Scientist: The target is bacterial 7,8-dihydroneopterin aldolase: MLTIKLNNMKFHSYIGVYAEEKKIGQNIEIDLACQMQSDQSRYTDDLTDTVSYGAIYRIIEKTVADSRVDLVERLGQQIFDDIRAVYDAEIVAMSLNIRKLAVPVNGIFDSVEITLTDTGKRGADQ

The starting design is an antibody Fv: VH: QITLKESGPTLVKPTQTLTLTCTFSGFGLSIRHISVSWIRQPPGKALEWLASIDRDNDKYYNPSLKSRLTVTKDTSKNQVVLTMTNMDPVDTATYYCARMHYNIILYWGQGTLVTVSS VL: DIQMTQSPSSLSTSVGDRVTITCRASQDISIDLAWYQQKPGKAPKLLIYDTSFHRSGVASRFSGSGSGTDFTFTISSLQPEDVATYFCQQTYNSSPTFGQGTKLEIK

Here is the predicted structure of the unmutated complex.
């Protein structure tokens, strides 16, 4: 079994409820783990037998740059949807962490993190 | 597995209206940035995009053909329908249904040749 | 309307040769360009998107480069099964346009 992980990807995002968040944006961090359908690249040493983690990163980068949703979990679902649009057959399951670093909460912590999972169980509607 | 299939008449007379149906499976129009598109290719010539329709019922048309094209969907049947009015022999082409994501075409139907002649 | 100008219109070369096809956009399209392969009687098949990223299962001999208005598609060592017509497409906006195609043949 092969799992590809992209750890602590850093982005500037324009998601959020407040107009200021959508105008100025904020920094977020993302972790992604992809459980792959095939592990043949372990035996062939051929880039065409695996999914490029650079390609996955580019998909996430584009989704984050374009997204103007209110909620972090909506961004997370958009990321899953955009990855599945390209690599549905190649990916068994995914998990995603999104960390919001500039939270408007008076507390002592580094971030608020949302964790999402995608099992591929239910795709888009018929 | 994701599939798309075009259906409709293969022979149309000049001035008639062409109606083509795309039936797709393995996905639905429930994801943002996915659209179903119609693209044609005259024999031996370049691909020409015609129309697209997405989840939110936003419709996009080739500006040079816009007055002749209508695209609609039936989400319950996983179908997208193209209507093209006032057909002419120059419209003879293979018509493809395709799934786009961020304007990239990952999945194509097999295509259907539509011949316009008297 | 973004015009895509592809060059050459046809190319005949030998197995093992390096093949280069260019595509020029009428305006800056960043890296939003795809390359398709089409064999006779078949639908096009996506090879490369966002200028340089492979679709899953695409052979490593195919590559793409460029940005802005000038883009290049390369086959590093031509194989017999690569005989096809190749098209570029801008993916920059919701009104996609295609290059006119390059027909690739083996001498």
């Amino acid at each position: 079994m092969l799992t590809i992980k992209l750890n602590n990807m850093k982005f500037h995002s324009y998601i959020g409820v407040y107009a200021e968040e959508k105008k100025i944006g904020q920094n977020i961090e993302i972790d992604l783990a992809c459980q792959m359908q095939s592990d043949q690249s372990r035996y062939t040493d051929d880039l065409t037998d695996t999914v490029s983690y650079g390609a996955i990163y580019r998909i996430i980068e584009k989704t984050v740059a374009d997204s103007r949703v209110d909620l972090v979990e909506r961004l997370g679902q958009q990321i899953f949807d955009d990855i599945r649009a390209v690599y549905d057959a190649e990916i068994v399951a995914m998990s995603l962490n999104i960390r919001k670093l500039a939270v408007p909460v008076n507390g002592i912590f580094d971030s608020v993190e949302i964790t999402l999972t995608d099992t591929g169980k239910r795709g888009a509607d018929q | 597995q994701i599939t798309l299939k075009e259906s409709g008449p293969t022979l149309v007379k000049p001035t008639q209206t062409l109606t083509l149906t795309c039936t797709f499976s393995g996905f639905g129009l429930s994801i943002r940035h996915i659209s179903v598109s119609w693209i044609r290719q005259p024999p031996g010539k370049a691909l020409e995009w015609l129309a697209s329709i997405d989840r939110d019922n936003d419709k996009y048309y080739n500006p040079s053909l816009k007055s002749r094209l209508t695209v609609t969907k039936d989400t319950s049947k996983n179908q997208v329908v193209l209507t093209m009015t006032n057909m002419d022999p120059v419209d003879t082409a293979t018509y493809y249904c395709a799934r786009m994501h961020y304007n990239i075409i990952l999945y194509w139907g097999q295509g259907t040749l539509v011949t316009v002649s008297s | 309307d973004i015009q895509m100008t592809q060059s050459p219109s046809s190319l005949s070369t030998s197995v093992g040769d390096r093949v280069t096809i260019t595509c020029r956009a009428s305006q800056d399209i960043s890296i939003d360009l795809a390359w398709y392969q089409q064999k006779p009687g078949k639908a096009p098949k996506l090879l490369i998107y966002d200028t340089s990223f492979h679709r899953s299962g695409v052979a490593s001999r195919f590559s793409g480069s460029g940005s802005g208005t000038d883009f290049t598609f390369t086959i590093s060592s031509l194989q017999p099964e690569d005989v096809a017509t190749y098209f570029c497409q801008q993916t920059y906006n919701s009104s996609p346009t295609f290059g006119q195609g390059t027909k690739l043949e083996i001498k």

How does it sit on the target?

Colleague: All the structures and binding effects I describe are computed, not measured. Numbering runs sequentially along each chain.

The antibody covers a largely helical surface. In CDR-H3, heavy-chain H101 hydrogen-bonds to target D82, and heavy-chain R99 to the backbone of target A85. Light-chain D32 and D50 form salt bridges with target R58, while light-chain F53 lies against target G54, A55 and R58.

Scientist: What's the binding outcome of heavy-chain Y102S?

Colleague: A large predicted reduction. This CDR-H3 tyrosine rests against target K62, and with serine the antibody has no reliable placement. I infer that serine is too small to cover the lysine's hydrocarbon stem. The start remains the working design.

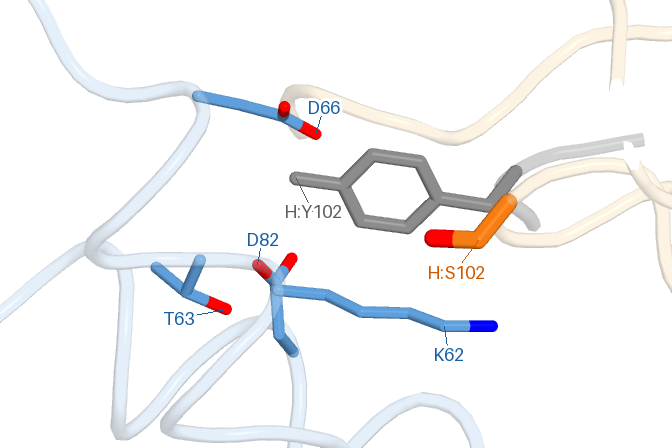
Heavy-chain Y102S, with the old side chain gray, the new one orange, and target K62, T63, D66 and D82 blue. Throughout, dashed lines are the polar contacts of just the one model drawn; the discussion ignores those that don't recur across predictions.

Scientist: Hypothetically, would heavy-chain L106D with light-chain I31L make binding worse or better?

Colleague: Far worse, by prediction. Heavy-chain L106 in CDR-H3 touches target V86, and light-chain I31 in CDR-L1 touches target R58. One substitution adds charge and the other changes branching, but without a dependable pose or either change alone, I can't divide the blame.

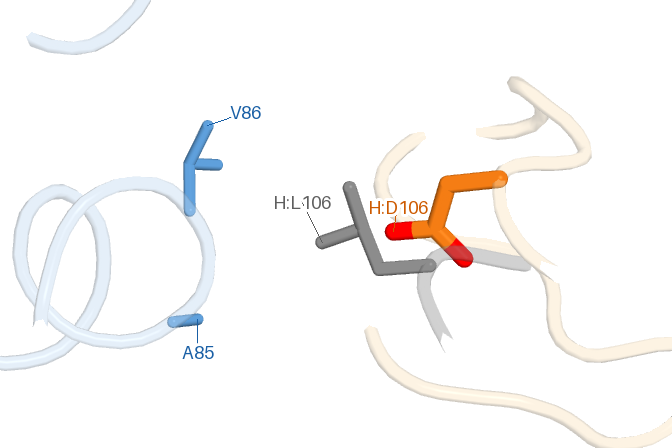
Heavy-chain L106D beside target A85 and V86.

Scientist: Does heavy-chain G28S with Y102P retain, exceed or fall short of the working design's binding?

Colleague: It is predicted to fall short. Heavy-chain G28 in CDR-H1 only grazes target D125, and the new contacts are uncertain. Proline removes the aromatic ring beside target K62 and constrains the backbone, while serine limits the freedom glycine allows. Either could matter.

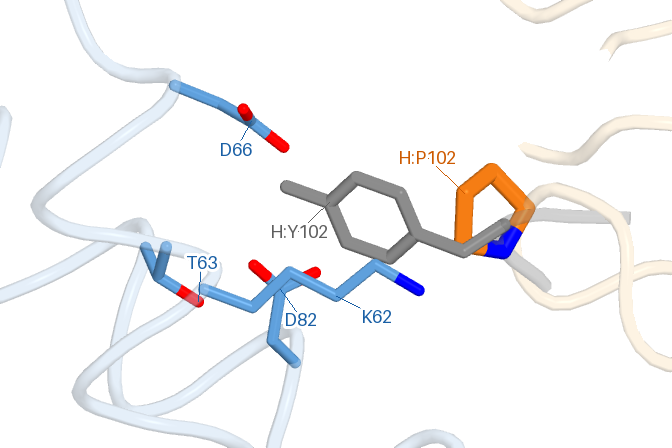
Heavy-chain Y102P laid onto the earlier design's pose, near target K62, T63, D66 and D82.

Scientist: Can you tell me whether heavy-chain I31Y with Y107H improves or worsens binding?

Colleague: It worsens modelled binding. Heavy-chain I31 in CDR-H1 sits against target D81, and heavy-chain Y107 in CDR-H3 brushes target A85. A bulky tyrosine might crowd the first site, but this design has no clear pose to check that against.

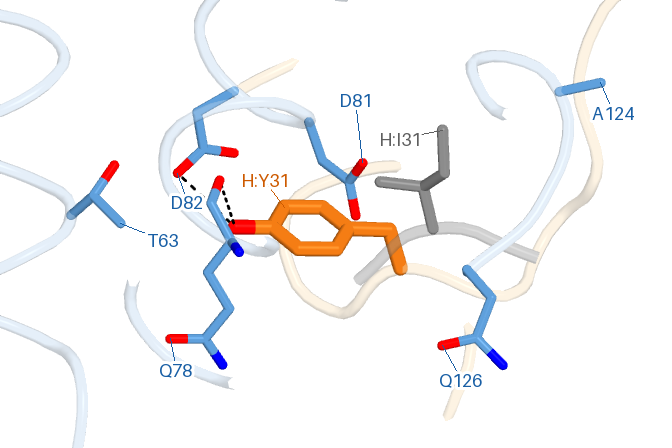
Heavy-chain I31Y with target residues including Q78, D81 and D82.

Scientist: What does light-chain S56H do to binding?

Colleague: It gives a predicted improvement. The CDR-L2 serine touches and hydrogen-bonds to target E90. Histidine still touches E90, but bonds instead to the backbone of target T50 and rests against T50 and V51. Its larger, polar ring seems to bridge from the helix to this target loop. This becomes the working design.

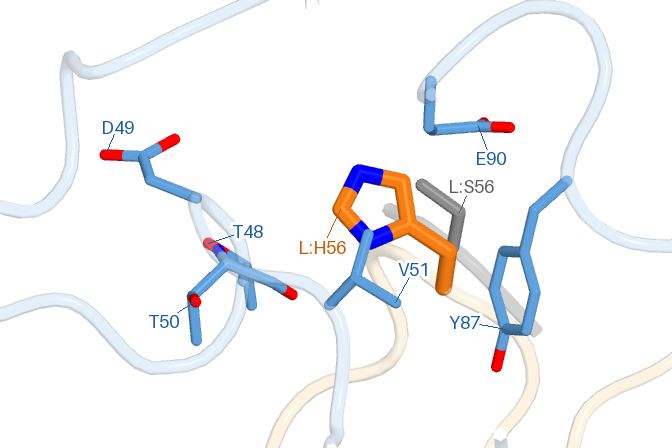
Light-chain S56H among target T50, V51, Y87 and E90.

Scientist: Would heavy-chain L106D with light-chain H56S make it a worse binder or a better one?

Colleague: Much worse, as computed. The reversion removes the ring that reaches target T50 and V51, while aspartate replaces the leucine against target V86. No trustworthy arrangement emerges, and the working design stays.

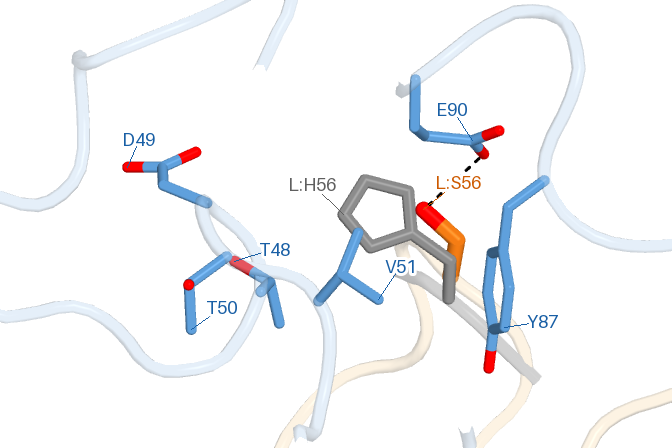
Light-chain H56S near target T50, V51, Y87 and E90.

Scientist: Does heavy-chain L106K with light-chain F53T match, exceed or fall short of the working design?

Colleague: Its predicted binding falls far short, with no settled pose. Lysine brings charge to the position beside target V86. In CDR-L2, threonine probably can't cover target G54, A55 and R58 as phenylalanine does, since small helix residues leave room for a broad ring. The two effects aren't separated.

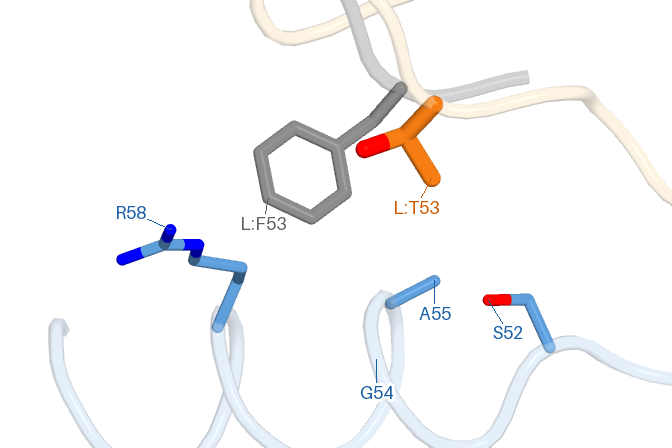
Light-chain F53T facing target S52, G54, A55 and R58.

Scientist: Does heavy-chain I104Q with Y107W improve or worsen binding?

Colleague: It is expected to worsen it. These CDR-H3 residues only skim target K62 and A85, respectively. One becomes polar and the other bulkier, and the antibody's placement turns uncertain. Such faint contacts don't explain the loss.

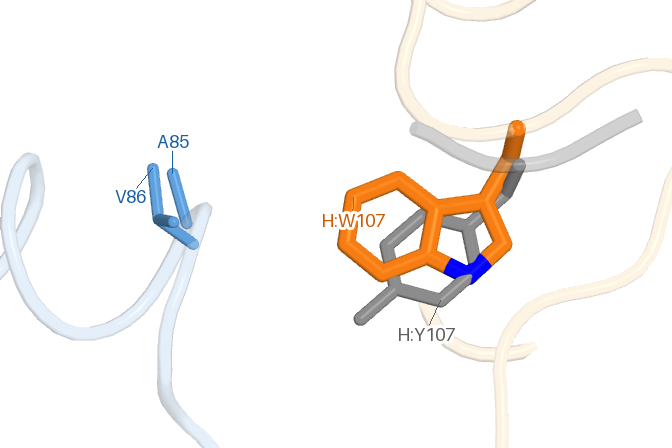
Heavy-chain Y107W near target A85 and V86.

Scientist: What's the outcome of heavy-chain H101V with Y102L?

Colleague: No meaningful shift in predicted binding. Valine gives up histidine's hydrogen bond to target D82 and sits against target A85 and V86. Leucine loses the bond that tyrosine makes to target D66 in the working design, but keeps contact with target K62 and adds I59.

Elsewhere, heavy-chain H33 bonds to target D82 and light-chain D32 pairs with target K62, while light-chain H56 lets go of target T50 and V51. Gains and losses appear to cancel, and neither substitution is kept.

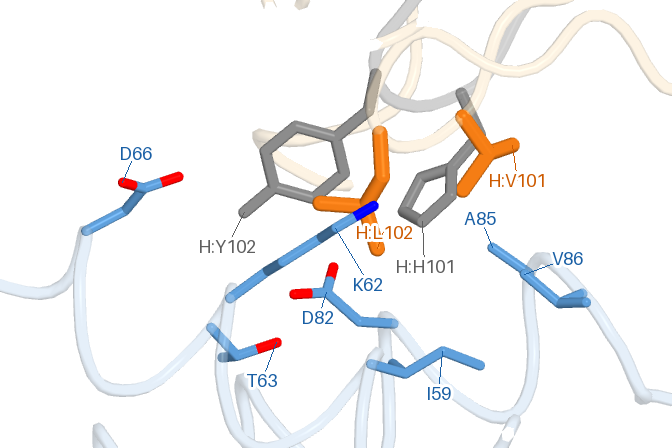
Heavy-chain H101V and Y102L with target I59, K62, D66, D82, A85 and V86.

Scientist: Hypothetically, would heavy-chain G28S alone make binding worse or better?

Colleague: Far worse in the prediction. The glycine just brushes target Q126 in the working design, and the serine variant can't be placed reliably. That marginal contact doesn't account for so large an effect.

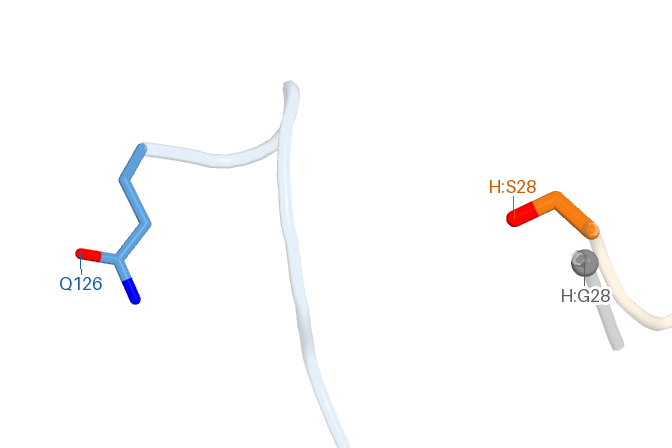
Heavy-chain G28S beside target Q126.

Scientist: Does heavy-chain G28R with light-chain F53L retain, exceed or fall short of the working design's binding?

Colleague: It is predicted to fall far short. A long, charged arginine replaces the glycine near target Q126, and leucine replaces the flat ring over target G54, A55 and R58. Losing that ring could loosen the fit, but no convincing pose results, and either substitution might be responsible.

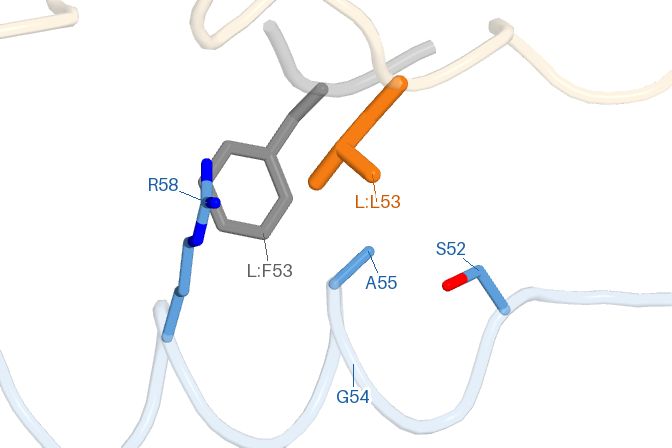
Light-chain F53L facing target S52, G54, A55 and R58.

Scientist: Can you tell me whether heavy-chain G28S with Y102F improves or worsens binding?

Colleague: It improves predicted binding. The serine only grazes target D125. Phenylalanine lacks the hydroxyl and loses the bond to target D66, but stays against target K62 and also meets D82. In CDR-H1, heavy-chain R32 gains a salt bridge to target D66, and heavy-chain H33 hydrogen-bonds to target D66 and D82.

Since G28S alone fares so poorly, Y102F makes the difference in this pairing, perhaps by freeing target D66 for other partners while keeping an aromatic ring in place. Whether the serine contributes is unknown. Both substitutions join the working design.

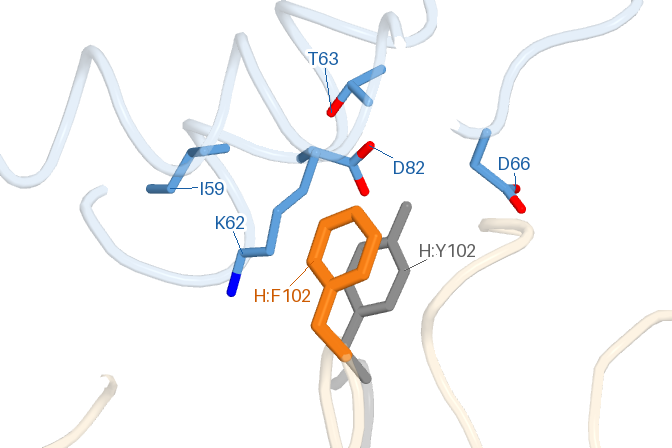
Heavy-chain Y102F with target I59, K62, T63, D66 and D82.

Scientist: What's the binding outcome of light-chain R55K with H56S?

Colleague: No meaningful shift is predicted. Neither arginine nor lysine at this CDR-L2 position has a lasting target contact. Serine trades histidine's bond to the target T50 backbone and its packing against target E90 for a hydrogen bond to E90, apparently an even exchange here. The working design is unchanged.

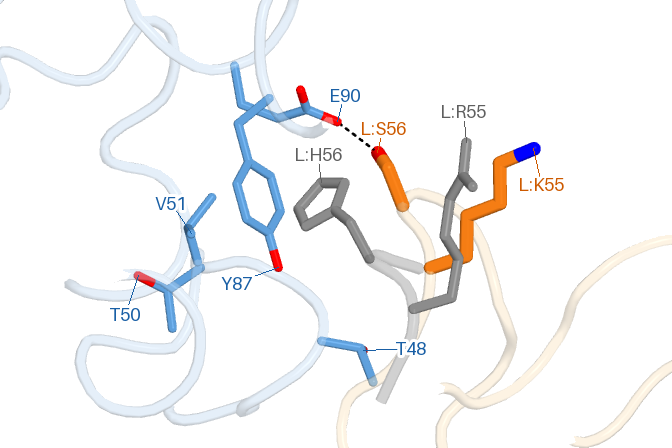
Light-chain H56S and R55K with target T48, T50, V51, Y87 and E90.

Scientist: Would heavy-chain H33G with light-chain H56S make binding worse or better?

Colleague: Far worse, as modelled, and the antibody's position becomes unclear. Glycine removes the side chain that hydrogen-bonds to target D66 and D82, while serine removes the ring beside target T50 and E90. Because that reversion is tolerated alongside light-chain R55K, I suspect the loss of heavy-chain H33, though no design isolates it.

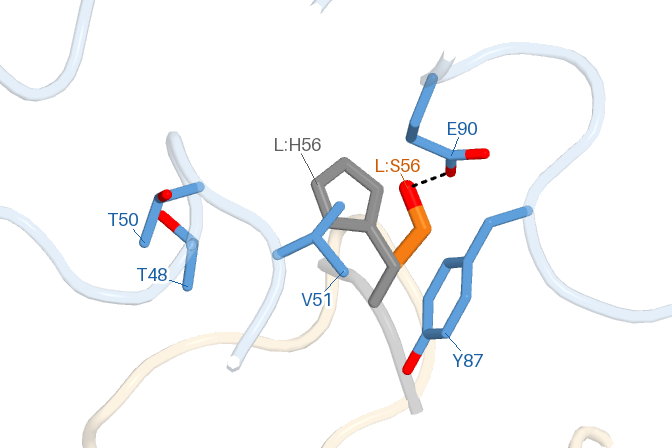
Light-chain H56S near target T48, T50, V51, Y87 and E90.

Scientist: Does heavy-chain R32V with L106D retain, exceed or fall short of the working design's binding?

Colleague: It is predicted to exceed it. Valine gives up the salt bridge to target D66 and only skims target Q78. Aspartate loses leucine's contact with target V86 and finds no lasting partner. Elsewhere, light-chain H56 comes to rest against target Y87, and light-chain I31 leaves target R58.

These contacts don't readily explain the gain, and I can't credit either substitution alone. L106D also appears in designs that fare far worse, so its effect may depend on the surrounding sequence. Both substitutions are kept.

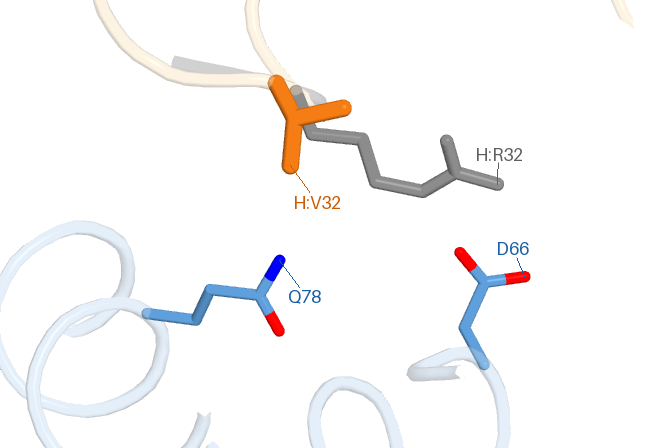
Heavy-chain R32V near target D66 and Q78.

Scientist: Which design comes out best overall?

Colleague: That one, with far better predicted binding than the start and a confidently modelled interface. It carries heavy-chain G28S, R32V, Y102F and L106D, plus light-chain S56H.

Its sequence is: VH: QITLKESGPTLVKPTQTLTLTCTFSGFSLSIVHISVSWIRQPPGKALEWLASIDRDNDKYYNPSLKSRLTVTKDTSKNQVVLTMTNMDPVDTATYYCARMHFNIIDYWGQGTLVTVSS VL: DIQMTQSPSSLSTSVGDRVTITCRASQDISIDLAWYQQKPGKAPKLLIYDTSFHRHGVASRFSGSGSGTDFTFTISSLQPEDVATYFCQQTYNSSPTFGQGTKLEIK

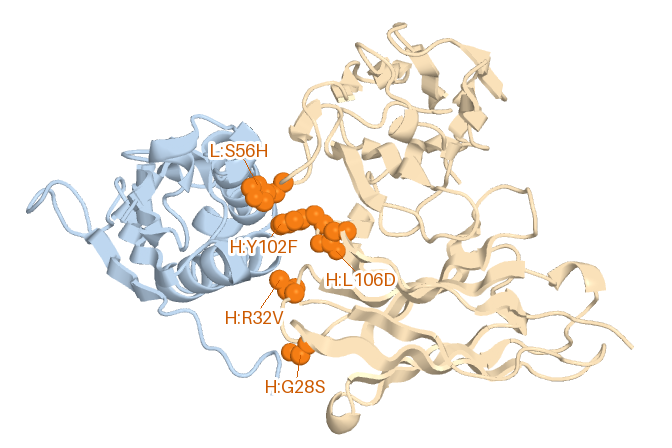
The whole final complex, with the target pale blue, the binder pale orange, and side chains that differ from the start as orange spheres.

Scientist: What does this target want from a binder?

Colleague: The predictions favor hydrogen-bonding side chains facing its aspartates: heavy-chain H33 reaches target D66 and D82, and heavy-chain H101 also meets D82, though H101 is replaceable in one pairing. Heavy-chain R99 bonds to the target A85 backbone, and heavy-chain I31 rests on target D81. Against target K62, they favor a large hydrophobic side chain at heavy-chain 102, with phenylalanine in the best design.

On the light chain, they favor an acid at 50 for target R58 and K62, and an aromatic ring at 53 over target G54, A55 and R58. Histidine at light-chain 56 suits target V51, Y87 and E90, although serine does about as well in one setting.

They disfavor serine at heavy-chain 102, and the combinations that put proline there or remove heavy-chain H33 or light-chain F53. Changes at heavy-chain 28 and 106 appear in both gains and large losses, so they need judging in the full sequence.